The target is an archaeal HigB family toxin from a type II toxin-antitoxin system.

Target sequence: MEYSLEFDEGWDHYFKKLDKSMKGRVWKKILQLKGNIPSRHLKKGLDFYVSEIGQYRLCYKIDGKKMAKTIYFVGTHKEYEKWLGI

Starting nanobody, numbered sequentially along the chain: QVQLVESGGGLVQAGGSLRLSCAASGATSILQAVTWFRQAPGKEREFVAAVFLEIGGTTYLPSVKGRFTISRDNAKNTVYLQMSSLKPEDTAVYYCGGSRENLLRSAEYIDYWGQGTQVTVSS

This is the structural model for those sequences.
């Protein structure tokens, strides 16, 4: 059983900043998210999961009832901390 | 190259439904995404919904989420926009766009455009 993938309205803003090589790596990671893979949930009541791609962070939500993952953000570690407000 | 042809537009009462089709032909393997835009008189083209072809992932304009559904039939090289709970503000010419990249929310990312199909929602 596979997850459907949805993308937040702000996704293009973050994805377009990546160079071609990193866009490819990010897209490959996203394709893997269709499966039931180990996913790290953020602490402190934040309802996001994160995957690491080198120094980049990919953030998403999982709705297990709908079998859907929604992808919100990709960016460097520094951009990720800013996006989270930390 | 790639040709996109929209169909399924028309006049419908508020609360009604329509299904738009975007049929792709030509060198369609170069497409990475298919997007629906709309343009009301006197306004710029506005993103509505899109599907990333490799992974099947979707994204929507917030004001249409829950009312519109984008889908595709790979065997027919056709992308659909099922519109439900239509409102007068949905009145516009709807355009199908194709992108060679996985960027799709701005008209500048669209490499191929269809001719457009009129959707009119009466109150």
């Amino acid at each position: 059983m596979e997850y459907s993938l949805e993308f937040d309205e702000g996704w293009d803003h973050y994805f377009k900043k990546l160079d071609k090589s990193m866009k490819g790596r990010v897209w490959k990671k996203i394709l893997q998210l269709k499966g039931n893979i180990p996913s790290r949930h953020l602490k402190k009541g934040l309802d996001f999961y994160v995957s690491e791609i080198g120094q980049y962070r990919l953030c998403y939500k999982i709705d297990g009832k709908k079998m859907a993952k929604t992808i919100y953000f990709v960016g460097t570690h520094k951009e990720y901390e800013k996006w989270l407000g930390i | 190259q790639v040709q996109l042809v929209e169909s399924g537009g028309g006049l419908v009462q508020a609360g009604g439904s329509l299904r738009l089709s975007c049929a792709a032909s030509g060198a369609t393997s170069i497409l990475q995404a298919v997007t629906w835009f709309r343009q009301a008189p006197g306004k710029e083209r506005e993103f509505v919904a899109a599907v990333f072809l490799e992974i099947g992932g979707t994204t929507y304009l917030p004001s249409v989420k829950g009312r519109f559904t984008i889908s595709r039939d790979n065997a027919k090289n056709t992308v659909y926009l099922q519109m439900s709970s239509l409102k007068p503000e949905d009145t516009a010419v709807y355009y199908c766009g194709g992108s060679r990249e996985n960027l799709l929310r701005s008209a500048e990312y669209i490499d191929y455009w269809g001719q457009g199909t009129q959707v009119t929602v009466s109150s």

Every structure and binding outcome here is computed, not measured.

The nanobody's N102, in CDR3, rests against target W27. Does N102H reduce affinity?

Result: No, predicted affinity is about the same, and N102 stays. Histidine keeps the contact and also reaches target F15, with no evident benefit.

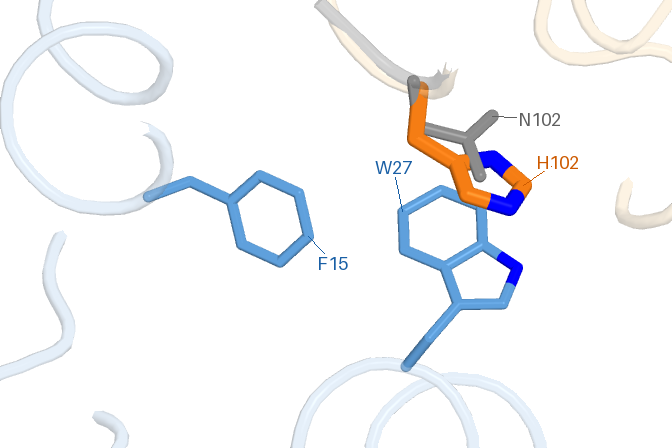
N102H beside target F15 and W27, with the old side chain gray, the new one orange and target residues blue. Throughout, dashed lines are the polar contacts of just the one model drawn; the discussion ignores those that don't recur across predictions.

Binder G57, in CDR2, grazes target L5 and F7, while the backbone of binder L104 hydrogen-bonds to target D12. Does G57R/L104M sacrifice binding strength?

Result: Yes, predicted strength falls sharply. The variant has no reliable bound structure. Arginine may not fit where glycine sat, though either substitution could be responsible.

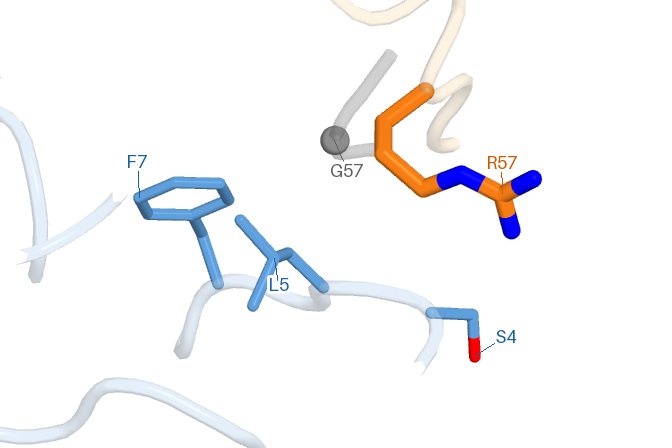
G57R with target S4, L5 and F7.

In CDR3, L103 lies against D12 and K16 of a target helix. Can the L103A variant out-bind the best design so far?

Result: No, it is predicted to fall short. Alanine only brushes target K16, and binder L104 loses its bond to target D12. Leucine's bulk probably helps seat the loop.

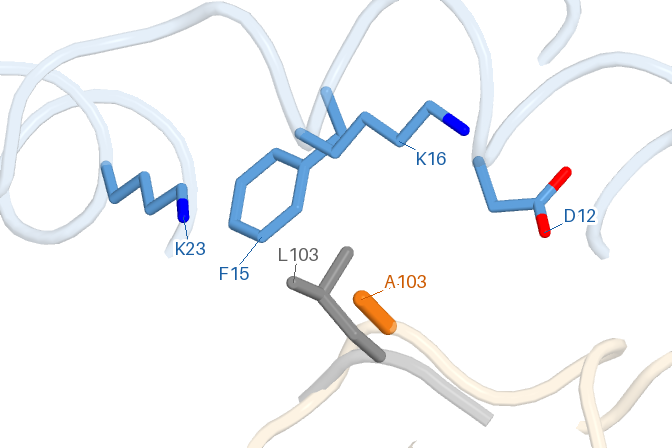
L103A with target D12, F15, K16 and K23.

In CDR2, T59 touches target F7 and hydrogen-bonds to its backbone. If the T59M variant were built, would it beat the best design so far?

Result: Most likely yes, according to the prediction, and T59M is carried forward. Methionine gives up the hydrogen bond but spans target F7, E9 and W11, while binder R105 gains a salt bridge to target E9. The wider contact plausibly outweighs the lost bond.

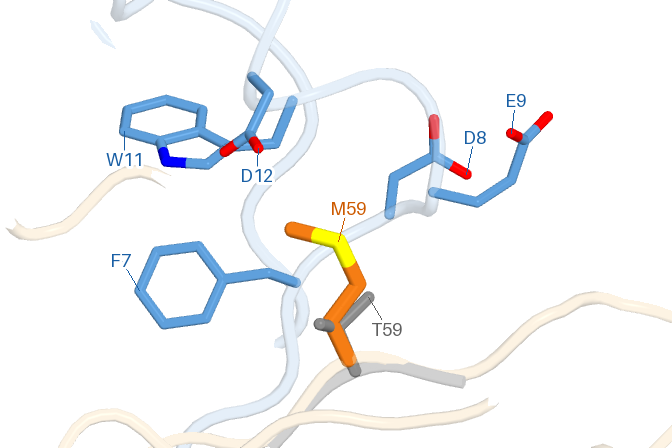
T59M with target F7, E9 and W11.

Binder L103 still leans on target D12 and K16. Is L103F neutral for binding?

Result: No, it is predicted to be detrimental. The ring meets target K16 and K23 but leaves D12, suggesting that it sits less well than leucine in this version of the loop.

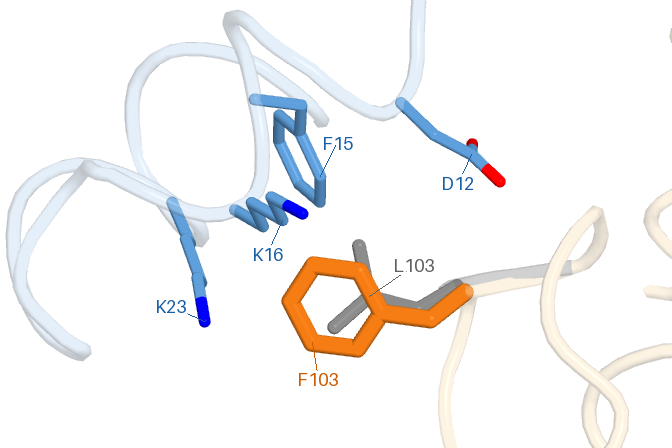
L103F with target D12, F15, K16 and K23.

Q32, in CDR1, has no consistent contact with the target, whereas binder L103 touches its D12 and K16. Would Q32E/L103F make a stronger or a weaker candidate?

Result: Weaker, the prediction suggests. Binder E32 also makes no lasting contact. The new ring meets target F15, K16 and K23, but neither it nor binder R105 nestles against target D12, which may explain the loss.

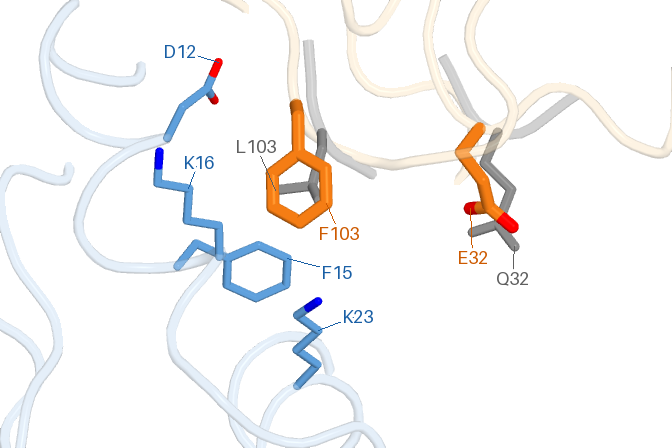
Q32E/L103F with target D12, F15, K16 and K23.

In CDR2, F52 covers target F7 and W27, and binder N102 touches that same tryptophan. Does F52A/N102L reduce affinity?

Result: No, it raises predicted affinity greatly, and both substitutions are kept. Alanine only skims target F7, while leucine settles against F7 and F15 and makes a backbone hydrogen bond to target W11. Binder E101 gains a salt bridge to target K23, binder I55 trades target F7 and L31 for I30, and binder M59 leaves target W11. Removing the ring may let leucine reach this aromatic patch, but neither substitution can take the credit alone.

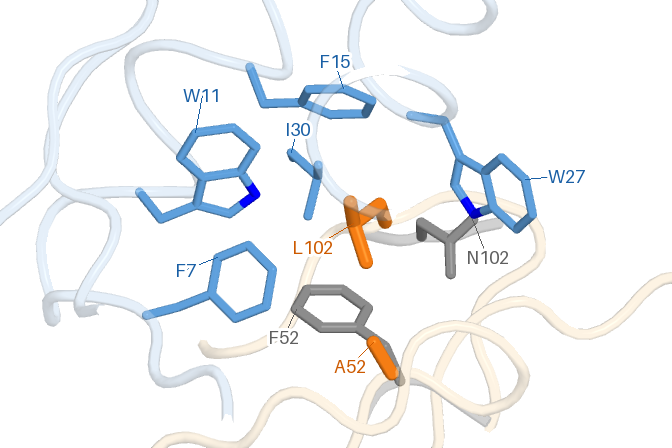
F52A/N102L with target F7, W11, F15 and W27.

Binder L103 now touches target D12, F15 and K16, and the backbone of binder S106 hydrogen-bonds to that aspartate. Does L103F/S106N sacrifice binding strength?

Result: No, predicted strength improves, and the pair is carried forward. Phenylalanine keeps leucine's partners, this time including target D12. Asparagine retains the backbone bond and adds one from its side chain to D12. That bond could explain the gain, or the altered loop may now suit the ring.

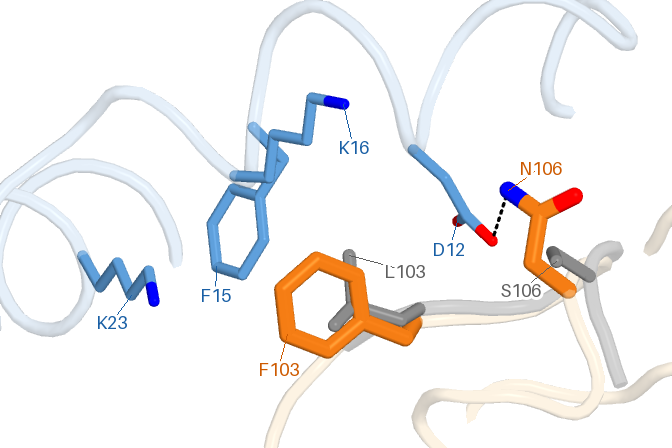
L103F/S106N with target D12, F15, K16 and K23.

Binder E54 lies along target W27, while binder L104 touches target F7 and bonds through its backbone to D12. Can E54A/L104A out-bind the best design so far?

Result: No, it is predicted to fall far short, with no convincing complex. Trimming both side chains probably removes support from CDR2 and CDR3 at once.

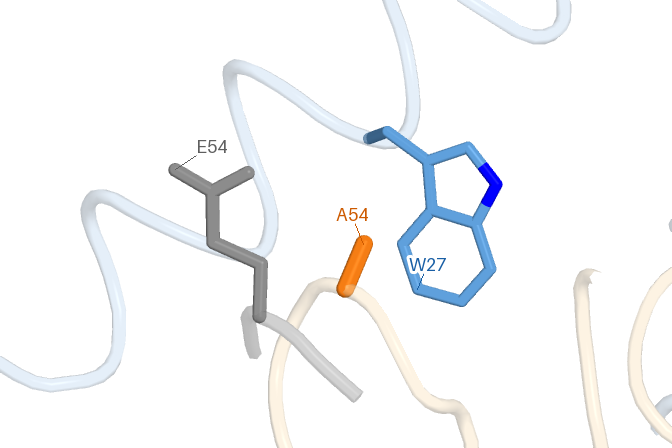
E54A with target W27.

Binder M59 rests on target F7 and E9. If the M59T reversion were built, would it beat the best design so far?

Result: Probably not; they are predicted to be about even, so M59 stays. Threonine regains its bond to the target F7 backbone and binder L104 picks up target W11, while binder R105 loses its salt bridge. In this setting, the exchanges seem to balance.

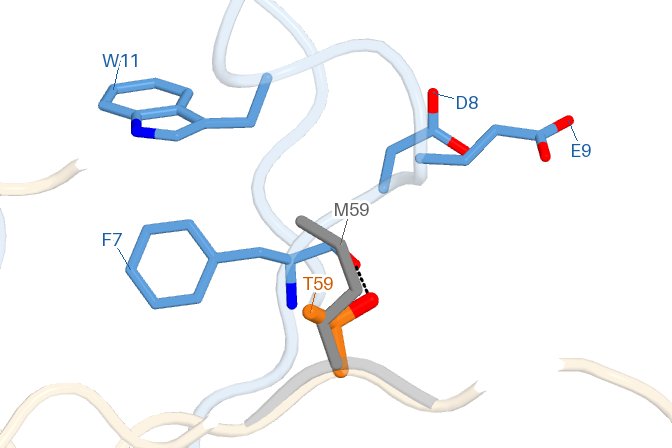
M59T with target F7, D8, E9 and W11.

Binder G57 makes only glancing contact with L5 and F7 on a target strand. Is G57Y a neutral change?

Result: No, it is highly detrimental to predicted binding. No dependable binding arrangement emerges. Neighboring binder T58 pairs its backbone with that strand, so there is probably little room for tyrosine, or for the arginine tried earlier.

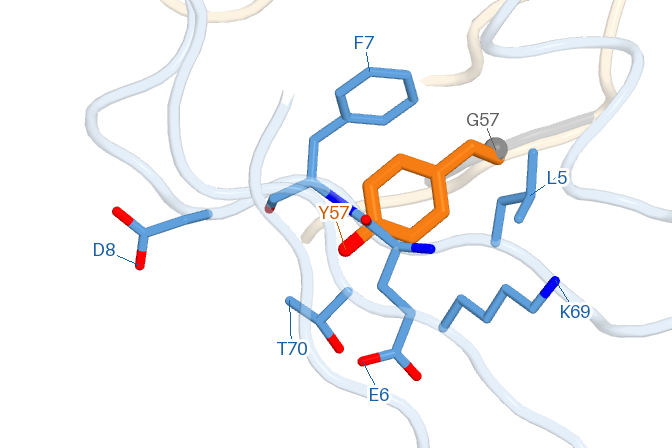
G57Y laid onto the earlier design's pose, with target L5, E6, F7, D8, K69 and T70.

Binder L102 sits against target F7 and F15, with a backbone bond to W11. Would L102P make a stronger or a weaker candidate?

Result: Much weaker, as modelled. Proline keeps target W11 and F15 but swaps F7 for W27. Binder N106 also loses its side-chain bond to target D12, suggesting that the rigid ring distorts CDR3.

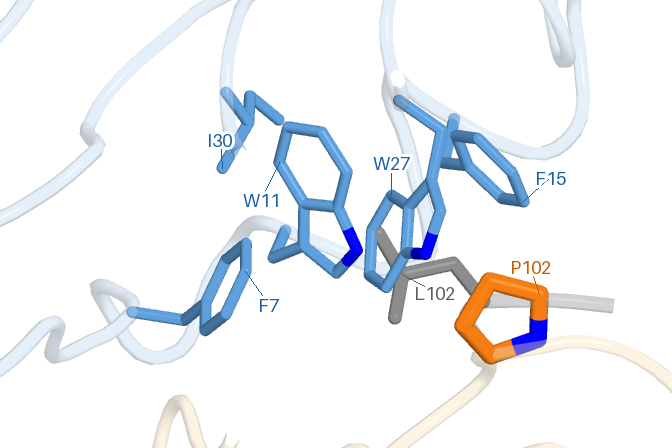
L102P with target F7, W11, F15 and W27.

Binder A52 just reaches target F7. Does A52K reduce affinity?

Result: Yes, predicted affinity drops steeply, and the nanobody cannot be placed with confidence. A long, charged side chain is probably costly to bury beside the target's aromatic rings.

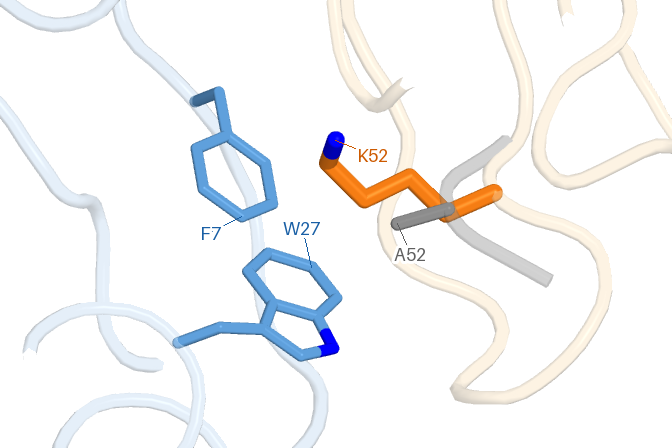
A52K with target F7 and W27.

Binder N106 holds target D12 through both backbone and side chain. Does N106P sacrifice binding strength?

Result: Yes, a great deal of predicted strength is lost, and no trustworthy complex forms. Proline has neither a backbone NH nor a side-chain donor, so it presumably forfeits both hydrogen bonds.

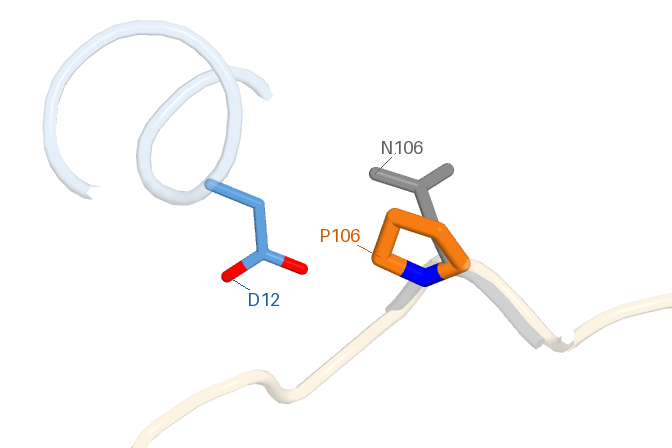
N106P with target D12.

Binder A52 skims target F7, and binder F103 covers target D12, F15 and K16. Can A52V/F103Y out-bind the best design so far?

Result: No, it falls far short in the prediction. Valine presses on target F7 and W27, while tyrosine keeps the ring's contacts and hydrogen-bonds to target K23. Binder I55 and E101 lose their packing against target I30 and K23, respectively, so the added contacts may disturb a better fit.

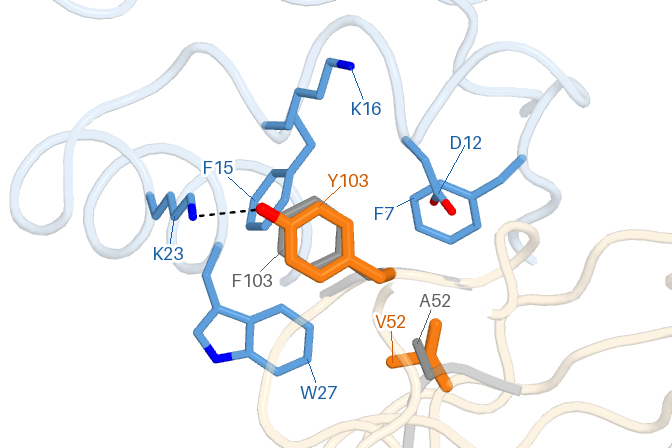
A52V/F103Y with target F7, D12, F15, K16, K23 and W27.

Binder A52 and G56 lightly brush target F7 and L5, respectively. If A52F/G56A were built, would it beat the best design so far?

Result: Probably not; it is expected to bind far more weakly. The restored ring touches target F7, W11 and W27, while binder A56 still only grazes L5. Binder E54 loses its packing on target W27, and I55 shifts off target I30. Crowding by the ring is plausible, though losing glycine's flexibility could also matter.

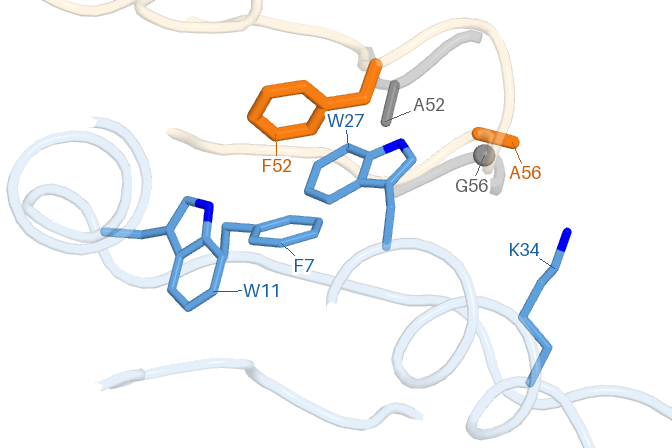
A52F/G56A with target F7, W11, W27 and K34.

Binder F103 spans target D12, F15 and K16. Is F103V neutral for binding?

Result: No, it is computed to be detrimental. Valine keeps target D12 and K16 but seems too short to reach F15. A new salt bridge from binder E101 to target K16 apparently does not compensate.

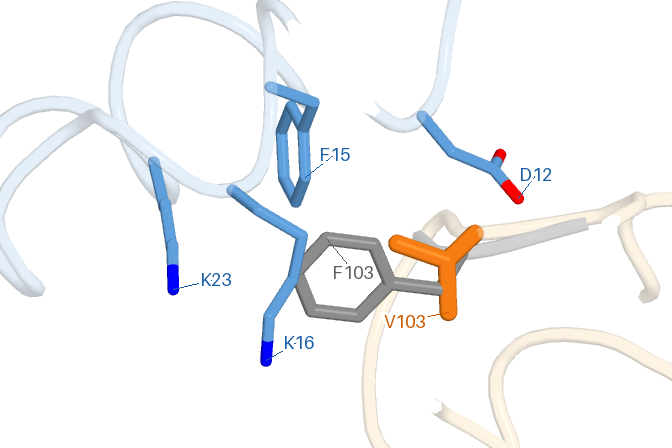
F103V with target D12, F15, K16 and K23.

Binder I55 nestles against target W27 and I30 and bonds through its backbone to K34, while binder E101 forms a salt bridge with target K23. Would I55A/E101K make a stronger or a weaker candidate?

Result: Far weaker, by prediction, with no credible bound structure. Alanine removes hydrophobic bulk, and lysine would put like charges together. Either could account for the loss.

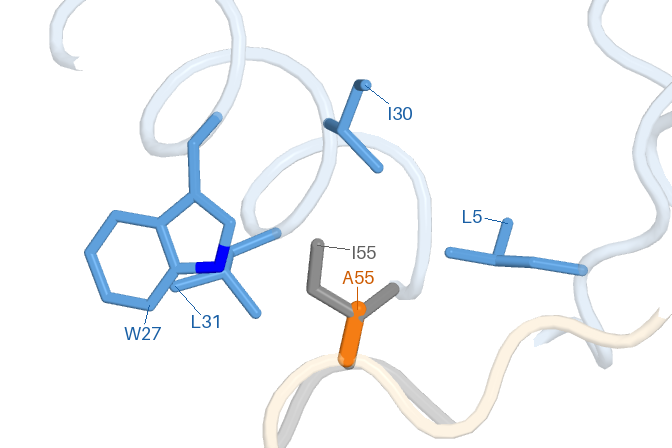
I55A with target L5, W27, I30 and L31.

The best design overall carries F52A/T59M/N102L/L103F/S106N. Its interface is confidently modelled, and it is predicted to bind far better than the starting nanobody.

Final sequence: QVQLVESGGGLVQAGGSLRLSCAASGATSILQAVTWFRQAPGKEREFVAAVALEIGGTMYLPSVKGRFTISRDNAKNTVYLQMSSLKPEDTAVYYCGGSRELFLRNAEYIDYWGQGTQVTVSS

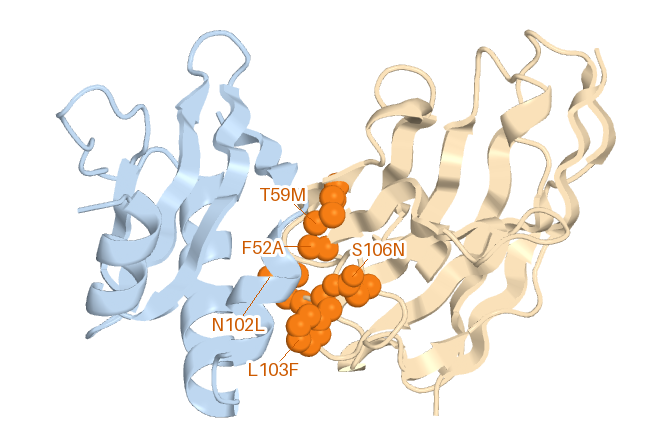
The final complex, with the target pale blue, the binder pale orange and side chains that differ from the start as orange spheres.

So what does this target want? The predictions favor a CDR2 that lies close along the target strand, with binder T58 pairing backbones with target L5 and F7, glycine at binder position 57, and methionine or threonine at 59. Binder E54 and I55 cover target W27. Around target F7 and F15, the favored combination is a small alanine at binder position 52 with a hydrophobic leucine at 102.

In CDR3, the backbones of residues 104 to 106 grip target D12, joined by the asparagine side chain at 106. Binder position 103 does best with a sizeable hydrophobic residue, although phenylalanine comes out ahead only alongside A52, L102 and N106. Binder K65, E101 and R105 supply opposite charges for target E6, K23 and E9, respectively.

The predictions argue against bulk at binder position 57, larger or charged residues at 52 once L102 is present, short side chains at 103, and proline at 102 or 106. They also disfavor trimming 54 and 104 together, or trimming 55 while reversing the charge at 101.